Side-chain swaps in a nanobody against an M23 metallopeptidase

The target is a bacterial metallopeptidase of the M23 family, possibly a single domain of it. Its site spans loops, strands and helix, mixing aromatic and aliphatic side chains with lysines and an arginine.

Target sequence: MIRICFSTKILRHILLLAMGLIFLNNKNIYTKTDESIIKVQEIDRMFEKNPKYIARGFNYPVGKPKGKYYYIAQKFGTINKNYGNLYHLGEDWNGIGGGNTDYGDTVYSIGRGLVVFADDCGKGWGNVIRIIHKIKKKSKYWYVESLYAHLKDIKVKKGEFVKRGEKIGTIGNANGLYYAHLHMEVRFKILMPLVGGYSKVLKGYLSPLKFINANRHTKWKKR

Starting nanobody: QVQLQESGGGLVQAGDSLRLSCAASGRTSRIGAMGWFRQAPGKEREFVAASAKKLYYADSVKGRFTISRNNAKNTVYLQMNSLKPEDTAVYYCVAVLDVDDDDDDDDINLSYWGQGTQVTVSS

Nothing here is measured: all structures and binding effects are computed predictions. Numbering is sequential along each chain and follows no antibody scheme. Every swap is in the binder, and each variant is made from and compared with the running best, initially the starting nanobody.

1. Problem: Is predicted binding lower or higher after D107Y and L110I in CDR3? Solution: Much lower. Binder D107 only grazes target N213, but L110 nestles among target Y60, I72, W93 and L209. The variant has no reliable pose. Isoleucine branches closer to the backbone and may fit that hydrophobic pocket poorly, though the tyrosine could also be responsible.

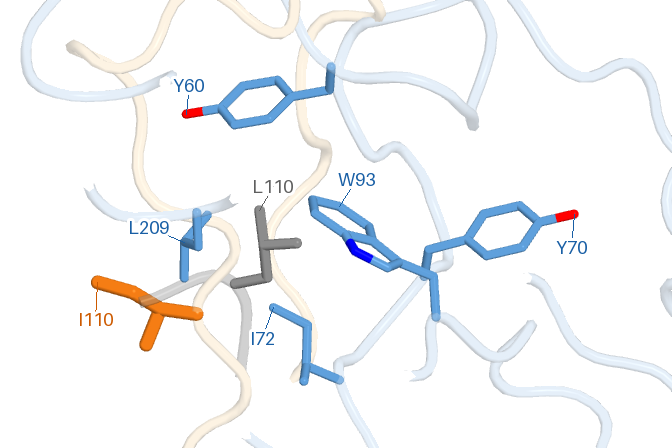
L110I overlaid on the earlier pose near target Y60, I72, W93 and L209, with the old side chain gray, the new orange and target residues blue. Throughout, dashed lines are the polar contacts of just the one model drawn; the discussion ignores those that don't recur across predictions.

2. Problem: True or false: A33F in CDR1 with V96M in CDR3 is predicted to cost binding. Solution: True, and heavily. Binder A33 rests on target Y69, and V96 on target Y69, Y70 and I96. After the swaps, no dependable pose emerges. Enlarging both residues against the same tyrosine may crowd it.

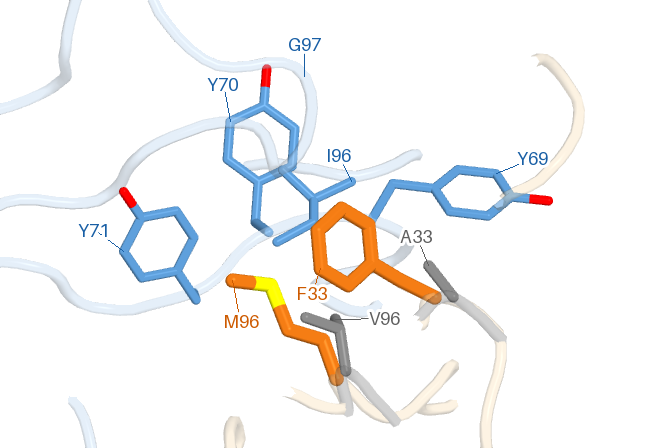
A33F and V96M overlaid on the earlier pose near target Y69, Y70 and I96.

3. Problem: Do D98P and V99I in CDR3 weaken or strengthen the modelled grip? Solution: They weaken it greatly. Binder D98 lies against target K68 and V99 against target Y60, but the variant cannot be placed with confidence. Proline removes a negative charge near a lysine and constrains the backbone, either of which could matter.

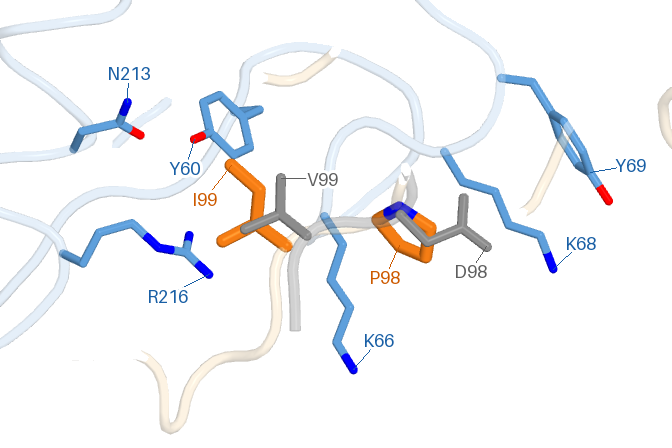
D98P and V99I near target Y60, K68 and Y69.

4. Problem: Rate D98L and V99I in CDR3 as positive, negative or null for predicted affinity. Solution: Negative, most likely. Binder position 98 trades target K68 for Y69, while I99 still meets target Y60. Binder D101 loses its salt bridges to target K66 and R216, pairing with K64 instead, and binder K53 leaves target Y69. New contacts, including binder A33 against target I96, apparently do not compensate.

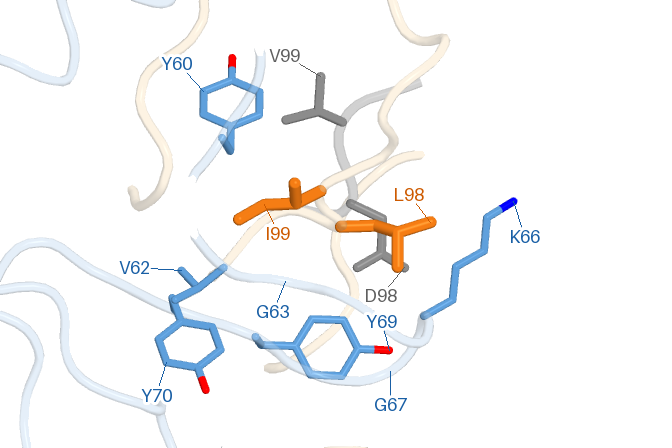
D98L and V99I near target Y60, K66 and Y69, with the old binder overlaid on the new pose.

5. Problem: Is computed binding lower or higher after A52L in CDR2 and V96Y in CDR3? Solution: Far lower. Binder A52 and V96 both touch target Y69, with V96 also reaching target Y70 and I96. The variant finds no convincing pose. As in variant 2, the combined bulk around that tyrosine may be too much, but neither swap is tested alone.

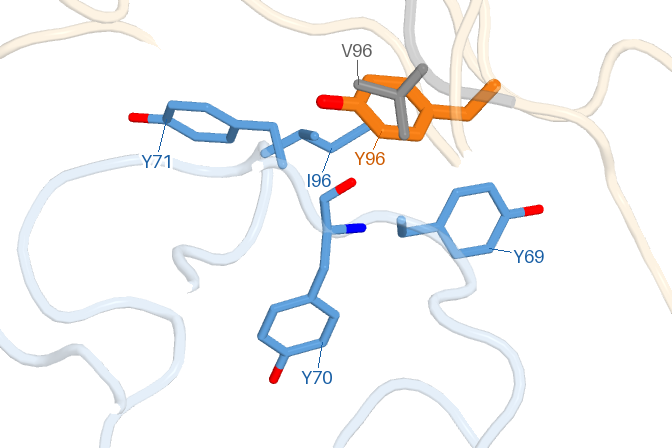
V96Y near target Y69, Y70, Y71 and I96.

6. Problem: True or false: K53D in CDR2 with I108L in CDR3 is expected to cost binding. Solution: False; predicted binding rises. Binder K53 sits near the like charge of target K64, and aspartate removes that repulsion while still touching target Y69. Binder L108 keeps the backbone hydrogen bond to target N213, though not isoleucine's packing there. Charge relief is a plausible, unproven cause. Both swaps enter the running best.

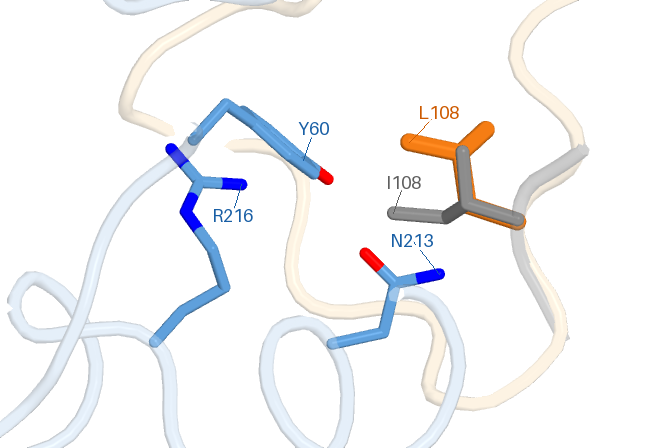
I108L near target Y60, N213 and R216.

7. Problem: Do D101G and D102S in CDR3 weaken or strengthen the predicted grip? Solution: They weaken it. In the running best, binder D101 forms a salt bridge with target K66, and touches and hydrogen-bonds to target T218; glycine merely brushes target K64. Binder S102 loses aspartate's faint contact with target K222. The pose shifts, and binder D53 leaves target Y69. Removing acids from beside lysines probably costs attraction.

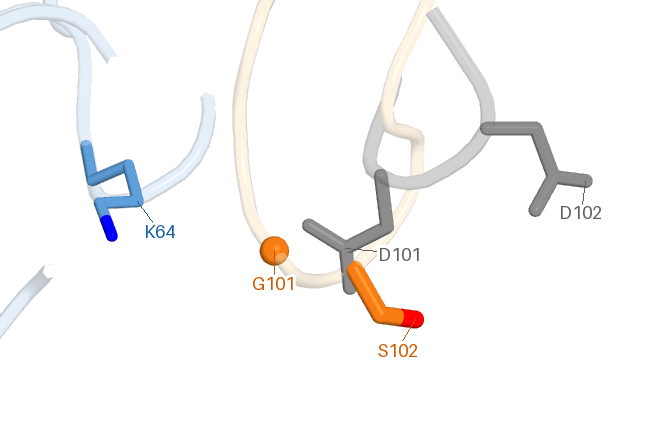
D101G and D102S with target K64, the old binder overlaid on the new pose.

8. Problem: Rate D98F and D101G in CDR3 as positive, negative or null for computed affinity. Solution: Strongly negative, most likely. Binder F98 leans on target Y69, where D98 only skims target K68. Binder G101 makes a backbone hydrogen bond to target R216 but cannot keep the salt bridge to K66. Binder D53 and D106 lose their packing on target Y69 and A214, respectively. Again, lost negative charge may be to blame, perhaps with added loop flexibility from glycine.

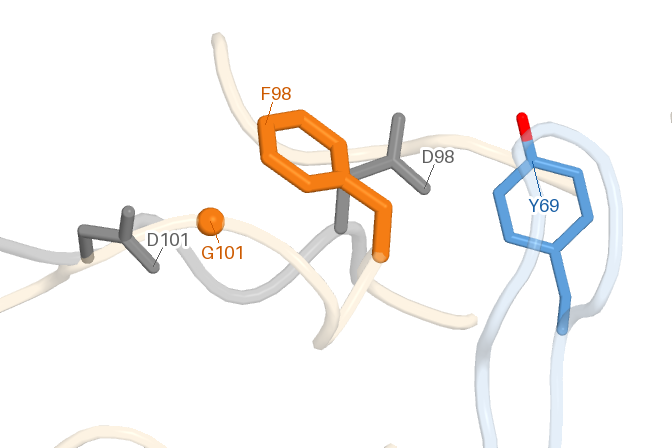
D98F and D101G with target Y69, the old binder overlaid on the new pose.

9. Problem: Is modelled binding lower or higher after A50L and D53E in CDR2? Solution: Much lower. Binder A50 sits against target I96 and D53 against target Y69, whereas the variant has no trustworthy pose. Glutamate preserves the charge, so size is the likelier problem: either longer side chain might hold the surfaces apart.

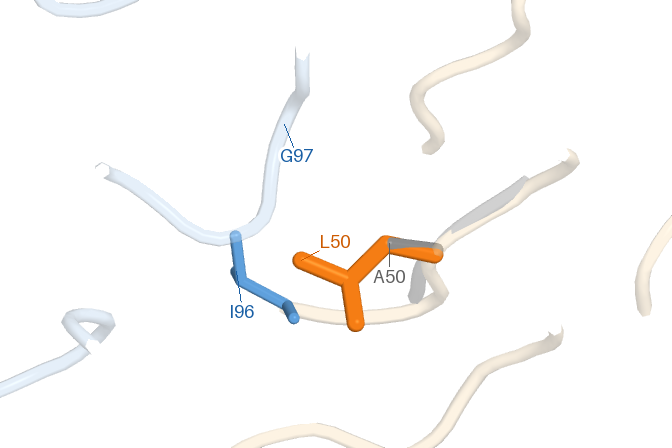
A50L overlaid on the earlier pose near target I96 and G97.

10. Problem: True or false: D104Y and D106P in CDR3 are predicted to cost binding. Solution: False; it improves. Binder D104 gives up contact with target K219 and a salt bridge to K222, and the tyrosine lies against target K221. Binder P106 retains contact with target A214 but loses the salt bridge to K219. Binder D101 and D103 also lose backbone hydrogen bonds. These losses do not explain a gain, though proline may steady the loop. Both swaps join the running best.

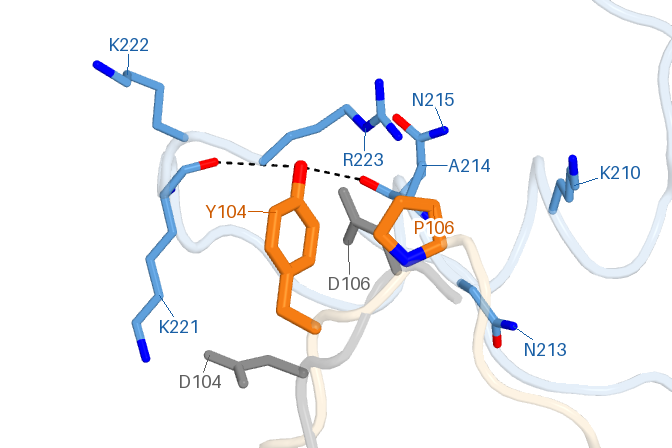
D104Y and D106P near target A214, K221 and K222.

11. Problem: Do D107F and L110R in CDR3 weaken or strengthen the computed grip? Solution: They weaken it. Binder D107 grazes target K210, while F107 finds no lasting partner. Binder R110 keeps leucine's contacts with target I72, W93 and L209, loses Y60, and hydrogen-bonds to the backbone of target G67 and Y70. Those bonds may not repay the cost of putting a charge in a hydrophobic pocket.

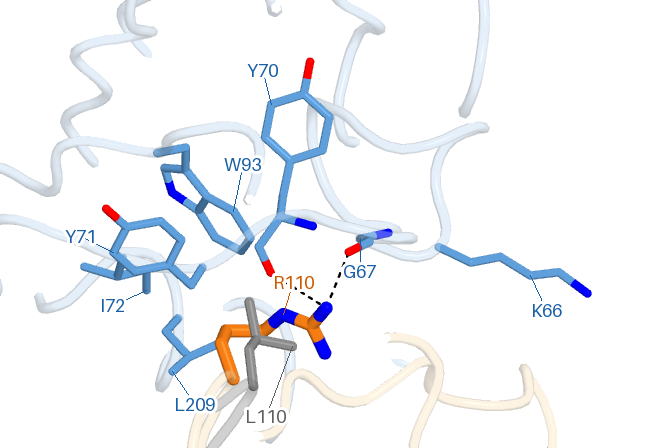
L110R near target G67, Y70, I72, W93 and L209.

12. Problem: Rate G32N in CDR1 with L108A in CDR3 as positive, negative or null for predicted affinity. Solution: Negative, most likely. Binder G32 hardly reaches target Y69, while asparagine presses against target K68 and Y69. Binder A108 preserves the backbone hydrogen bond to target N213. The contacts do not account for the decline.

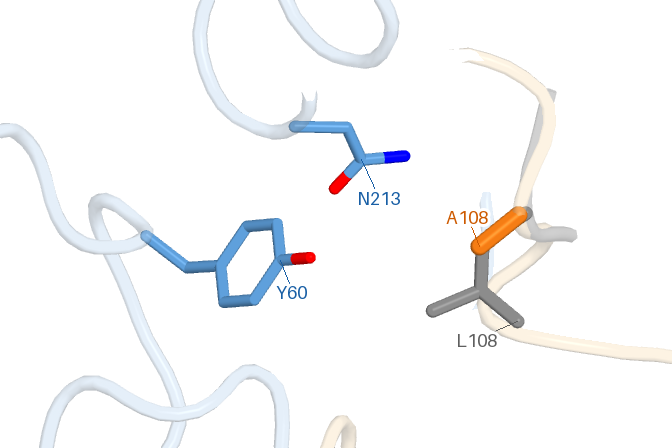
L108A near target Y60 and N213.

13. Problem: Is predicted binding lower or higher after V96L and N109E in CDR3? Solution: Higher. In the running best, binder V96 touches target Y69 and I96; leucine reaches Y70 as well. Binder N109 has no steady partner, while glutamate lightly contacts target K75 and L209. Modestly fuller hydrophobic packing and an acid near a lysine could each help. Both swaps are carried into the running best.

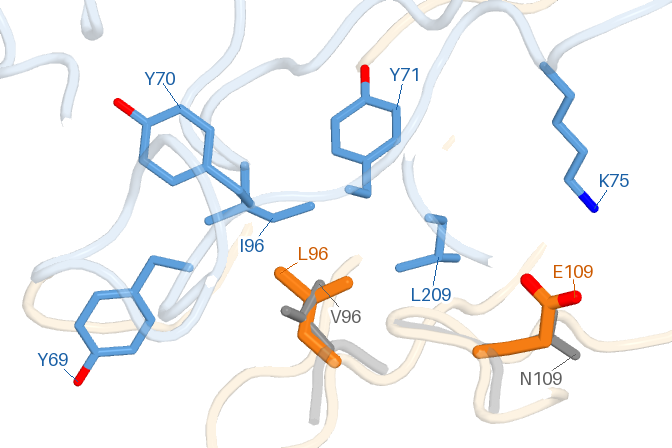
V96L and N109E near target Y69, Y70, K75, I96 and L209.

14. Problem: True or false: L110W and S111Y in CDR3 are expected to cost binding. Solution: True; the predicted loss is large. Binder W110 keeps leucine's contacts with target W93 and L209, adds Y60 and G67, and hydrogen-bonds to the target backbone. Binder Y111 lies against target Y71 and I72, where serine only grazes Y71. Binder E109 even gains a salt bridge to target K75. These richer contacts leave the loss unexplained, though the large rings may strain the fit.

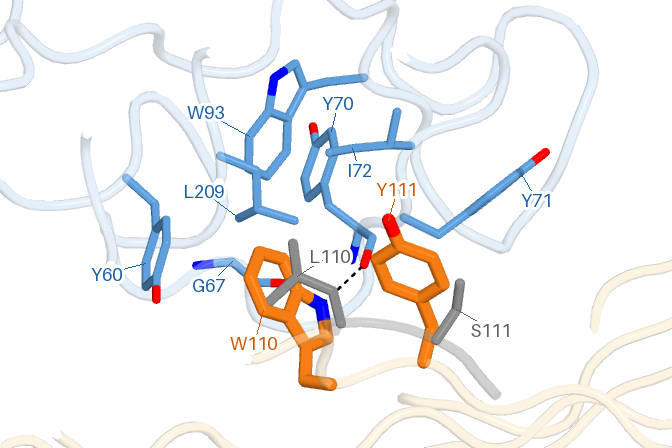
L110W and S111Y near target Y60, Y71, I72, W93 and L209.

The overall best is variant 13, carrying K53D, V96L, D104Y, D106P, I108L and N109E. It has a confidently modelled interface and is predicted to bind far better than the start.

Final nanobody: QVQLQESGGGLVQAGDSLRLSCAASGRTSRIGAMGWFRQAPGKEREFVAASADKLYYADSVKGRFTISRNNAKNTVYLQMNSLKPEDTAVYYCVALLDVDDDDYDPDLELSYWGQGTQVTVSS

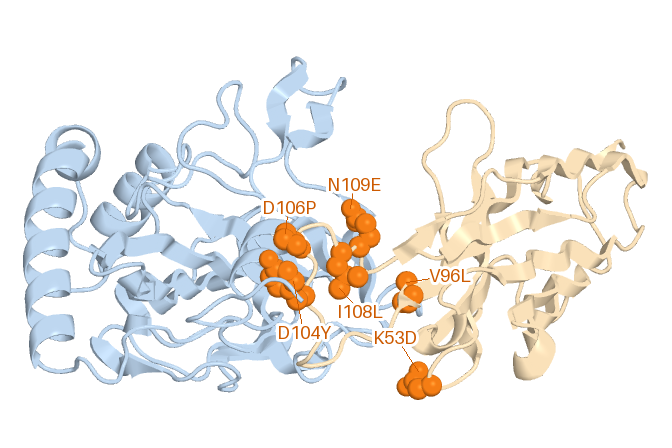
The final complex, with the target pale blue, the binder pale orange and side chains that differ from the start as orange spheres.

What does this target want? The predictions favor a close fit around target Y69, Y70 and I96, with alanines at binder 33, 50 and 52 and leucine at 96. They favor leucine at binder 110 against target W93 and L209, since every variant replacing it fares worse. Binder F37, F47, Y56 and W113, never swapped, supply aromatic packing across target Y71, I96, G97, G98 and T101. Binder V99 covers target Y60, and the backbone of binder L108 bonds to target N213.

The predictions also favor acids at binder 53, 98, 101 and 109 on this lysine-rich surface, with D98 finally forming a salt bridge to target K68. Yet tyrosine and proline together outdo the aspartates at binder 104 and 106, so not every salt bridge needs keeping. They disfavor adding bulk at several positions around target Y69 and I96 at once, glycine at binder 101, and arginine or tryptophan at binder 110, whatever contacts those add. Because all swaps come in pairs, each single-position preference remains an inference.